Side-chain chemistry at an antibody interface with a DUF3592 protein

A surface that mixes aromatic rings with acidic loops makes conflicting demands on a binder. Rings favor burial away from water, whereas carboxylates and backbone groups need polar partners if they are covered. The site considered here, on a DUF3592 domain-containing protein from Granulicella, poses this problem to an antibody Fv. All structures and binding effects described are predicted by computation, not measured at the bench.

Target sequence: MNQPRIRCMSFLFGGISKAMRRRKREQKLAAAVQWPTATAKLLKGVLVDKDELAEGTLAQDRQIEFPYYFSLEEGFFSGYVRSTACSEGEARRLEKQVPEGTEVTVRYNPANPDEGCVLVRDNPGLMFGVWEG

Starting design: VH: QVQLQQSGAELVRPGASVTLSCKASGYTKNSYFIHWVKQTPVHGLEWIGTIFFKFGAAAYNQKFKGKAILTAGKSSSTAYMELRSLTSEDSAVYYCTGHQKKYSYWGQGTLVTVSA VL: DVVMTQTPLSLPVSLGDQASISCRSSQSLPDSKGKNPVHWYLQKPGQSPNLLIYKGTSGASGVPDRFSGSGSGTDFTLKISRVEAEDLGVYFCSQPPNFPLTFGGGTKLEIK

The two are predicted to dock like this:
């Protein structure tokens, strides 16, 4: 990737790429309210850099990402859920406080159940703030 | 199509540990997983746990927590299972397996014999 | 844990017979879109298990249509309309929806 035109297009499309990703996220979330639900189990959380679409202060530059898995008649499926933006210290605390096996309600695309999301409206008692994404 | 190739038979002493491998080929990369299953004449087929390659994370049957450790290779499509503190009860054939819709993928099995 | 109880443990047959294998779960298993969640496997001598029926009624890829599955709730059945020599081995049911995943104890299909 050494061509100036390619770099310029990548830089220029970086802002367009963010807007397109935001629109795609919004479309997914709108579709997801119609998807069936399942009870999934969380695996150990992993500290990740905050998604550019997640709101947060300068100090909240991290998220904790929990992989999840669930079973349907068709077999095993997986996905992940991320917390709202947090500091590294907050994320480490959440990792310790959220046990493996914690249940969450997930929405899954019945045509491809590895495509899913965790909605706040479905999880009122969850121990951490969910970033819908 | 997915193919699973398991490591060869193991003869080990009580108290030792052993690591079995399962190499997957022909898979799509996004969300696949590998189950590990133990087979004995007495207990039949028992699910040990599942390794999820995308995340490098594993779910376990509570019966096998502490006995088995499931991991995934960093740059390869290989799943590993370490069996710890072996006893005669761990003598079995161990399979790795996965499935998607109508397709089932099983390794050929690895015989583990724990003998004094 | 969901216990899967298979009967019979051994099923001697003549070639061409119809065979029926029962699997009972210790708790009701959910249907989805009219299909039960039970899978059936055949393990031929010296081989790994192979999927025969997924989602209770659907044949796996390459499985002859003489194999059929049925059932709901706690009672599930695998039927073989005309047993052939290649059908011999041990049959297992399994239930995927509940963790831990569990299997029936097996039914050995053998020639009289």
């Amino acid at each position: 990737m050494n061509q100036p035109r390619i770099r310029c297009m990548s830089f220029l499309f970086g802002g367009i790429s963010k807007a397109m990703r935001r629109r795609k996220r919004e479309q997914k979330l709108a579709a997801a309210v119609q998807w069936p639900t399942a009870t999934a189990k969380l695996l150990k959380g992993v500290l990740v850099d905050k998604d550019e679409l997640a709101e947060g202060t300068l100090a909240q530059d991290r998220q904790i990402e929990f992989p999840y898995y669930f079973s349907l008649e068709e077999g095993f499926f997986s996905g992940y859920v991320r917390s709202t933006a947090c500091s590294e210290g907050e994320a480490r605390r959440l990792e310790k406080q959220v046990p493996e096996g914690t249940e969450v309600t997930v929405r899954y695309n019945p045509a491809n159940p590895d495509e899913g999301c965790v909605l706040v409206r479905d999880n009122p008692g969850l121990m951490f703030g969910v970033w819908e994404g | 199509q997915v193919q699973l190739q398991q490591s060869g038979a193991e003869l080990v002493r009580p108290g030792a540990s052993v690591t079995l491998s399962c190499k997957a080929s022909g898979y799509t990369k996004n969300s696949y997983f590998i189950h590990w299953v133990k087979q004995t004449p007495v207990h039949g087929l028992e699910w040990i746990g599942t390794i999820f390659f995308k995340f490098g994370a594993a779910a376990y049957n509570q019966k096998f927590k502490g006995k088995a450790i499931l991991t995934a290779g960093k740059s390869s499509s290989t799943a590993y299972m370490e069996l710890r503190s072996l006893t005669s009860e761990d003598s079995a054939v161990y399979y790795c397996t996965g499935h998607q819709k109508k397709y089932s993928y099983w390794g050929q099995g690895t015989l583990v014999t724990v003998s004094a | 844990d969901v216990v899967m109880t298979q009967t019979p443990l051994s099923l001697p047959v003549s070639l061409g017979d119809q065979a029926s294998i029962s699997c009972r779960s210790s708790q009701s298993l959910p249907d989805s879109k009219g299909k039960n969640p039970v899978h059936w496997y055949l393990q031929k001598p010296g081989q790994s298990p192979n999927l025969l029926i997924y989602k209770g009624t659907s044949g796996a890829s390459g499985v002859p249509d003489r194999f059929s599955g049925s059932g709901s709730g706690t009672d599930f059945t695998l039927k073989i309309s005309r047993v052939e020599a290649e059908d011999l081995g041990v049959y297992f049911c399994s239930q995927p929806p509940n963790f831990p995943l569990t299997f029936g104890g097996g039914t050995k299909l053998e020639i009289k």

Numbering runs sequentially along each chain rather than following an antibody scheme. Binder residues are labelled heavy or light, and unlabelled residues belong to the target. At the outset, heavy F33, H35, W47 and T50 surround F76 together with light F99 and L101. Heavy F52 lies against L43, Y69 and S78, heavy F55 covers P67, G79 and Y80, and light H39 and K55 meet the acidic loop at E73 and E74. Each variant is built on, and compared with, the working design, the best found up to that point.

1. If heavy A59V + light L101I were made, binding would probably be compromised. The valine adds L43 to the alanine's contact with Y69, but the isoleucine loses the leucine's hold on F76, and light F99 leaves K41. Branching nearer the backbone may keep the isoleucine from reaching the ring, although the swaps are not tested apart.

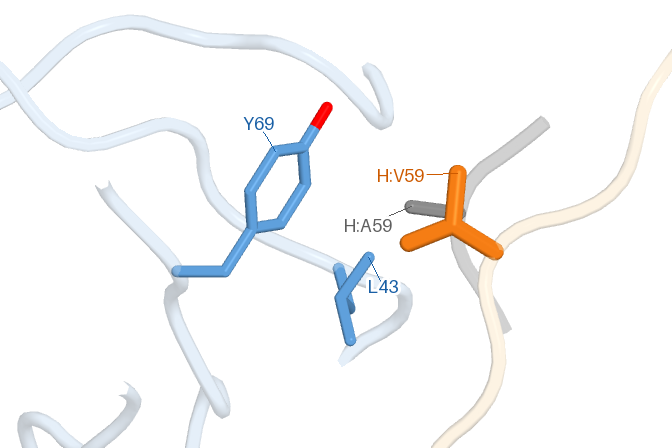
Heavy A59V beside L43 and Y69, with the old side chain gray, the new one orange and target residues blue. In every panel, a dashed line is a polar contact in that particular model; the text follows the consensus of the predictions, so the two can differ.

2. Versus the working design, heavy T50R + heavy F52Y is probably a far weaker binder. The original residues touch F76 and the L43, Y69 and S78 patch, respectively, but the variant cannot be placed reliably on the target. A long, charged arginine beside F76 is a plausible cause, as is the added hydroxyl.

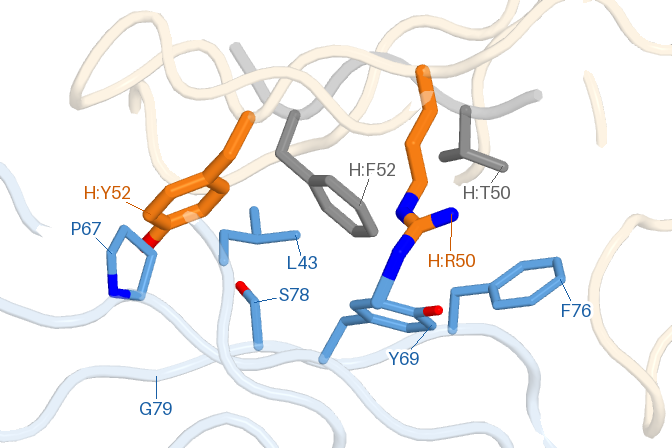
Heavy T50R + heavy F52Y with L43, P67, Y69, F76, S78 and G79.

3. Heavy F33Y + light H39Y likely ties with the working design on binding. Heavy Y33 keeps the contact with F76. Light Y39 retains the hydrogen bond to the E73 backbone, adds one to that of E74 and rests against both residues. These extra contacts bring no evident net benefit, and the starting design stays.

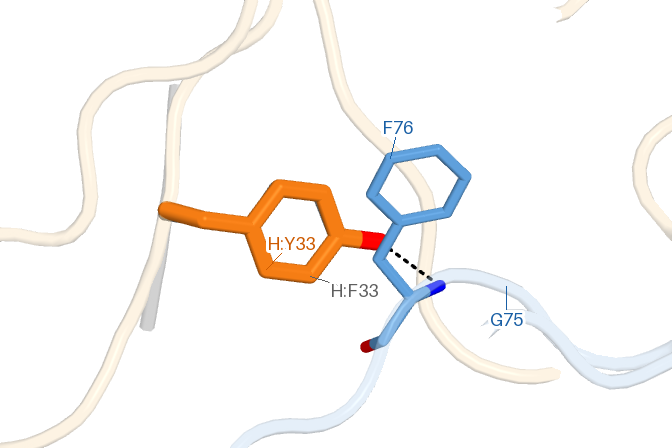
Heavy F33Y next to G75 and F76.

4. With heavy K54R + light P97F, binding would probably improve. The lysine has no lasting contact, whereas the arginine hydrogen-bonds to the backbones of S78 and D114, a bridge suited to its broad guanidinium group. Light F97 forms a backbone hydrogen bond to S71, which the proline only grazes. Either gain may outweigh light F99 leaving K41, and both swaps enter the working design.

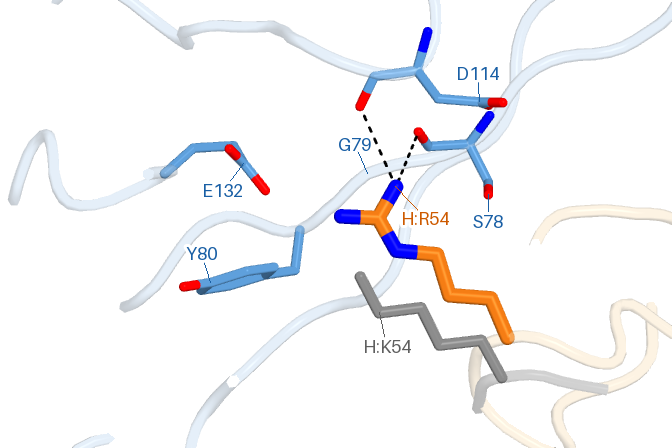
Heavy K54R among S78, G79, Y80, D114 and E132.

5. Compared with the working design, heavy F55L + light K35I is probably the weaker binder. The phenylalanine spans P67, S78, G79 and Y80. The leucine keeps P67 and Y80 but trades the others for E65 as the binder shifts. Light position 35 only brushes E73 in either form, so the lost ring is the likelier cause.

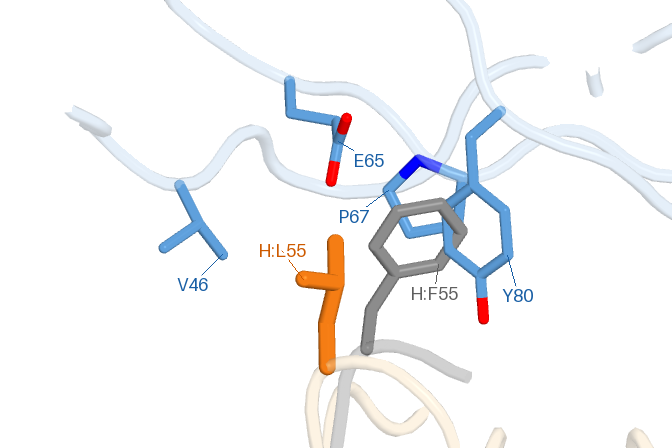
Heavy F55L near V46, E65, P67 and Y80, with the old binder laid onto the new pose.

6. Heavy F55L + heavy H99F + light F97I + light F99L likely loses heavily on binding. Heavy L55 gives up S78, light I97 loses the bond to S71, and light L99 keeps Y69 but not F76. Heavy F99 finds no stable partner, and heavy R54 releases the S78 backbone. Replacing several interface rings with aliphatic groups may loosen the whole fit.

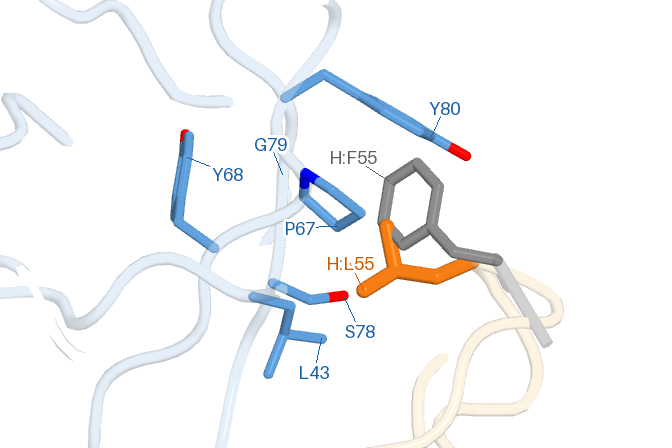
Heavy F55L with L43, P67, Y68, S78, G79 and Y80.

7. If heavy F33S + heavy F52G + light S32T + light F97Y were introduced, binding would probably be severely compromised. No dependable docked structure emerges. The heavy swaps strip away rings that lie on F76 and Y69, which seems more disruptive than the modest light-chain changes near E73 and S71.

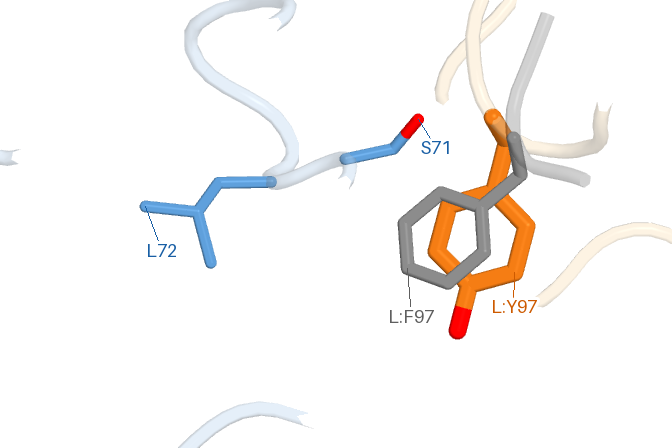
Light F97Y alongside S71 and L72.

8. Versus the working design, heavy K29L + heavy F33I + heavy A57P + light P96Y is probably much the weaker binder. Heavy I33 still touches F76, heavy P57 settles on L43 and P67, light Y96 gains fuller contact with F76, and heavy position 29 remains unengaged. These contacts do not explain the result.

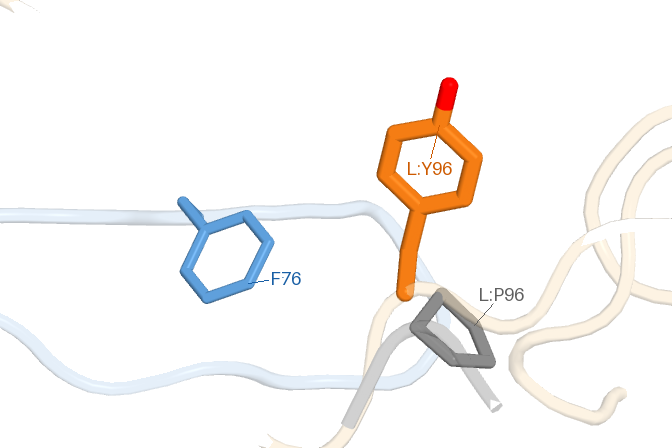
Light P96Y beside F76.

9. Against the working design, light P37L + light N98E likely wins on binding. Neither original residue holds the target. The leucine now lies against E73, while the glutamate merely skims F76. Heavy A57 gains P67, and light K55 loses its packing on E73. The leucine may help by covering the glutamate's nonpolar stem, though its share is not isolated. Both swaps are carried forward.

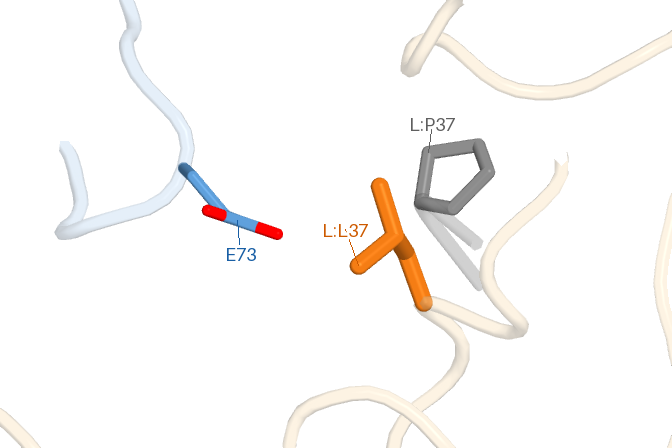
Light P37L beside E73.

10. Making heavy F55L + light E98I would probably compromise binding. This time the leucine retains all the phenylalanine's partners, while light I98 loses a marginal contact with F76 and heavy A57 leaves L43. A leucine may cover the same patch less fully than a flat ring, but removal of the light-chain charge could also matter.

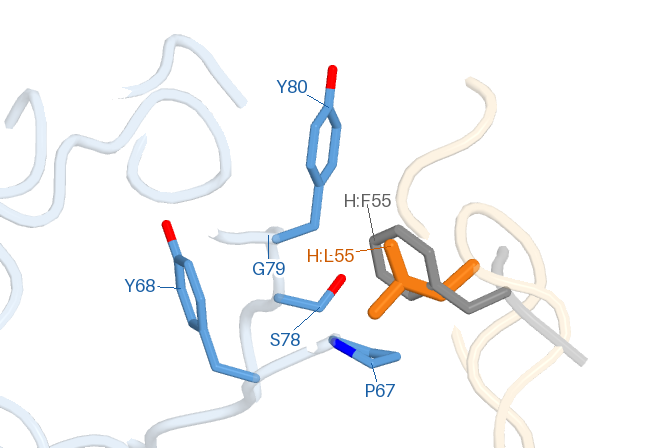
Heavy F55L against P67, Y68, S78, G79 and Y80.

11. Relative to the working design, light F97V + light L101H is probably a far weaker binder. The backbone bond to S71 and the contact with F76 both survive, although the binder moves. The contacts alone give no clear reason, but a polar imidazole may be a poor neighbor for the F76 ring.

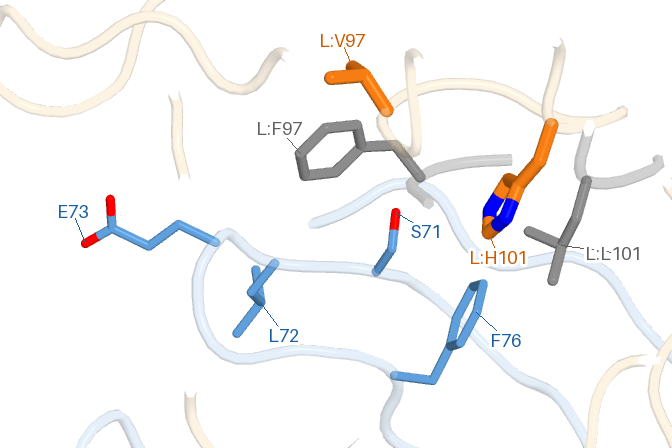
Light F97V + light L101H with S71, L72, E73 and F76.

12. Heavy A57F + light L37G likely loses to the working design on binding. The new ring adds S78 to the alanine's contacts with L43 and P67, while the glycine abandons E73. The binder repositions, heavy R54 loses the S78 backbone and heavy F55 loses P67. The added bulk may displace useful neighbors.

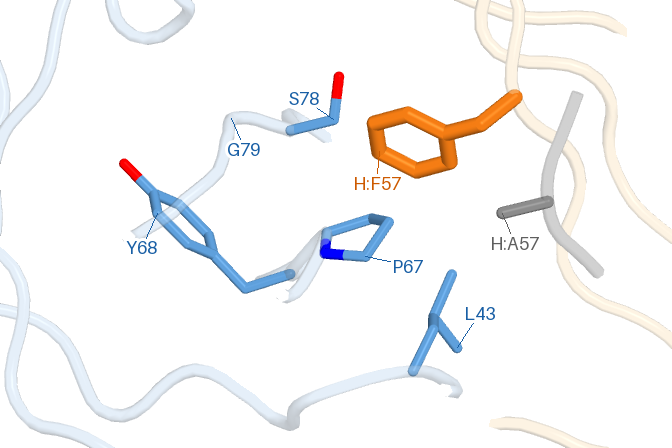
Heavy A57F among L43, P67, Y68, S78 and G79.

13. If heavy F52I + light F97H + light F99Y + light L101F were made, binding would probably suffer. Heavy I52 keeps Y69 but loses L43, light H97 drops the S71 bond, and light Y99 leaves F76, which light F101 still touches. In the altered pose, heavy K29 forms a salt bridge with D114 and heavy F33 reaches Y69 and F77, apparently without making up the losses.

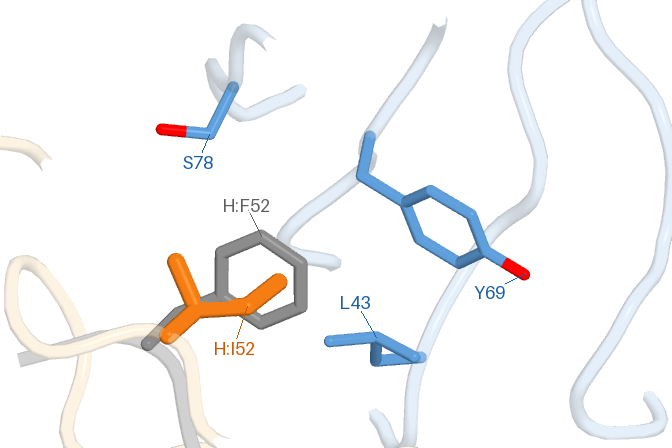
Heavy F52I near L43, Y69 and S78.

14. Versus the working design, heavy S31D + heavy F55L is probably far weaker in binding. Heavy position 31 moves from the edge of D114 to the edge of Y80, and the leucine slides off S78 and G79 toward V46 and E65. Heavy R54 exchanges its backbone bonds for a salt bridge with E65, close to the like-charged R82. Repulsion between the new aspartate and D114 could drive this shift.

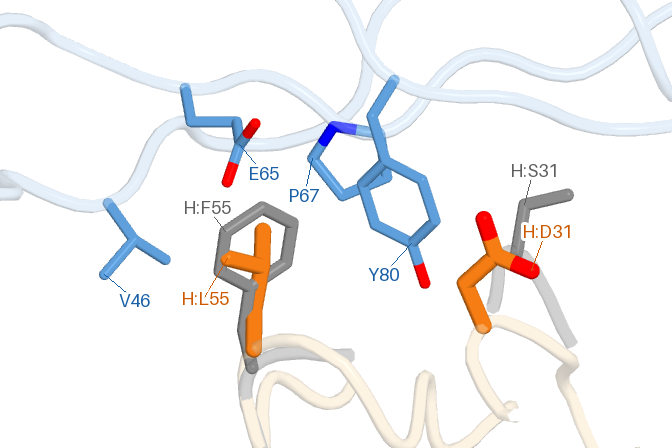
Heavy S31D + heavy F55L with V46, E65, P67 and Y80, the old binder laid onto the new pose.

15. Heavy S31R + heavy R54Y + heavy A57L + light F97H likely loses on binding by a wide margin. Heavy R31 takes over the backbone bonds to S78 and D114, while heavy Y54 detaches. Heavy L57 and light H97 preserve their predecessors' contacts, but the binder shifts and heavy F55 loses S78. Supplying the same bonds from another position may require a less favorable orientation.

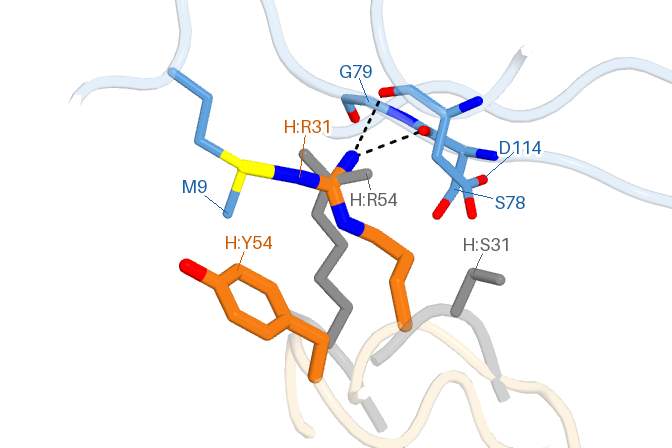
Heavy S31R + heavy R54Y with M9, S78, G79 and D114.

16. With heavy H99F + heavy Q100R + heavy K101Y + heavy K102F, binding would probably be improved. None of these CDR-H3 positions holds the target steadily beforehand. Now heavy F99 lies on E74 and G75, and heavy F102 on E73 and E74. Heavy R100 rests on F77 and forms a salt bridge with D114, while heavy Y101 covers F77 and P113 and bonds backbone to backbone with E74. This new surface apparently outweighs contacts lost by heavy F55 and A57. Since heavy H99F finds no partner in variant 6, its role may depend on its neighbors. All of these swaps join the working design.

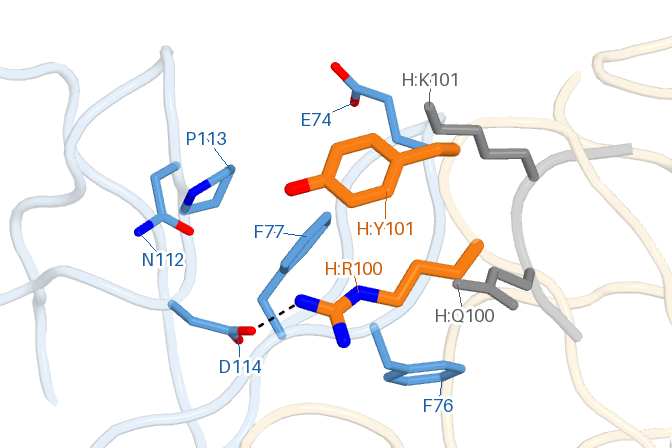
Heavy Q100R + heavy K101Y among E74, F76, F77, N112, P113 and D114.

17. Compared with the working design, heavy A57P + heavy Y101N + heavy F102Y + light P96V is probably a far weaker binder. The asparagine keeps the backbone bond with E74 but uncovers F77 and P113. Heavy F55 loses G79 and Y80, and light K55 loses its salt bridge with E73. Heavy P57 reaches V46, heavy Y102 adds a backbone bond with E74, and light V96 engages S71 and F76, yet these gains seem not to replace the lost aromatic packing and ion pair.

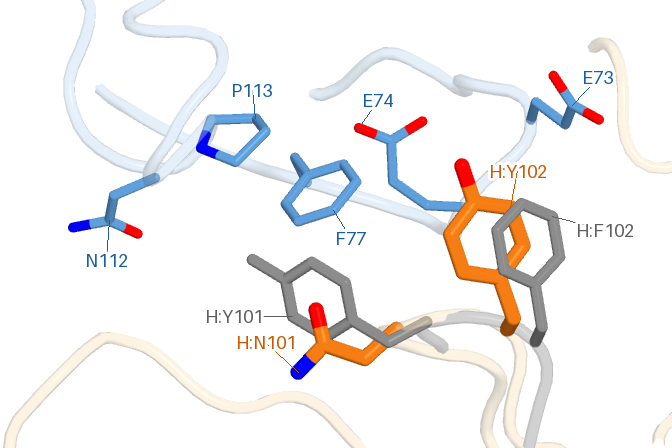
Heavy Y101N + heavy F102Y with E73, E74, F77, N112 and P113.

The best design overall is variant 16, which also carries the swaps of variants 4 and 9. It is predicted to bind far better than the start, with a confidently modelled interface.

Final design: VH: QVQLQQSGAELVRPGASVTLSCKASGYTKNSYFIHWVKQTPVHGLEWIGTIFFRFGAAAYNQKFKGKAILTAGKSSSTAYMELRSLTSEDSAVYYCTGFRYFYSYWGQGTLVTVSA VL: DVVMTQTPLSLPVSLGDQASISCRSSQSLPDSKGKNLVHWYLQKPGQSPNLLIYKGTSGASGVPDRFSGSGSGTDFTLKISRVEAEDLGVYFCSQPFEFPLTFGGGTKLEIK

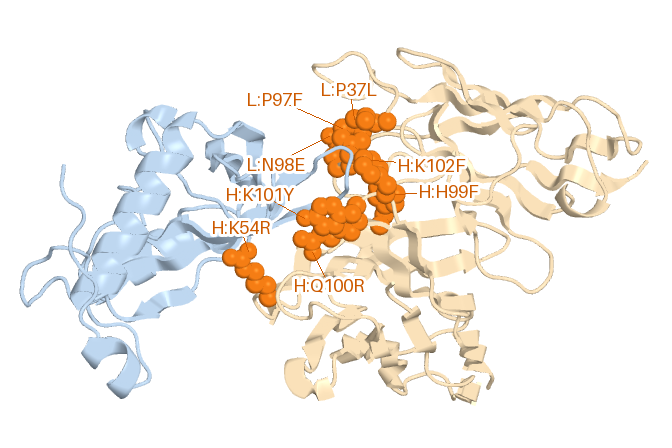
The whole final complex, with the target pale blue, the binder pale orange and side chains that differ from the start as orange spheres.

The predictions favor a largely aromatic binding surface with well-placed positive charges, although grouped swaps leave individual contributions uncertain. F76 is enclosed by heavy F33 and H35 and light F99 and L101. Heavy position 33 appears to accept tyrosine too, while leucine fares best at light 101. Phenylalanine is favored at heavy 52, over L43 and Y69, and at heavy 55, over P67, G79 and Y80. In CDR-H3, rings at heavy 99, 101 and 102 cover the E73 to G75 loop, F77 and P113.

The favored polar anchors are arginine at heavy 54 for the S78 and D114 backbones, arginine at heavy 100 and serine at heavy 31 for D114, lysine at light 55 for E73, and the backbone of light F97 for S71. Light L37 and E98 are retained but make no firm contact in the final model. The predictions discourage shrinking the interface rings, placing charged or more polar groups against F76, putting an acid near D114, and adding bulk or proline at heavy 57. New contacts seem to count for little when they come at the expense of this arrangement.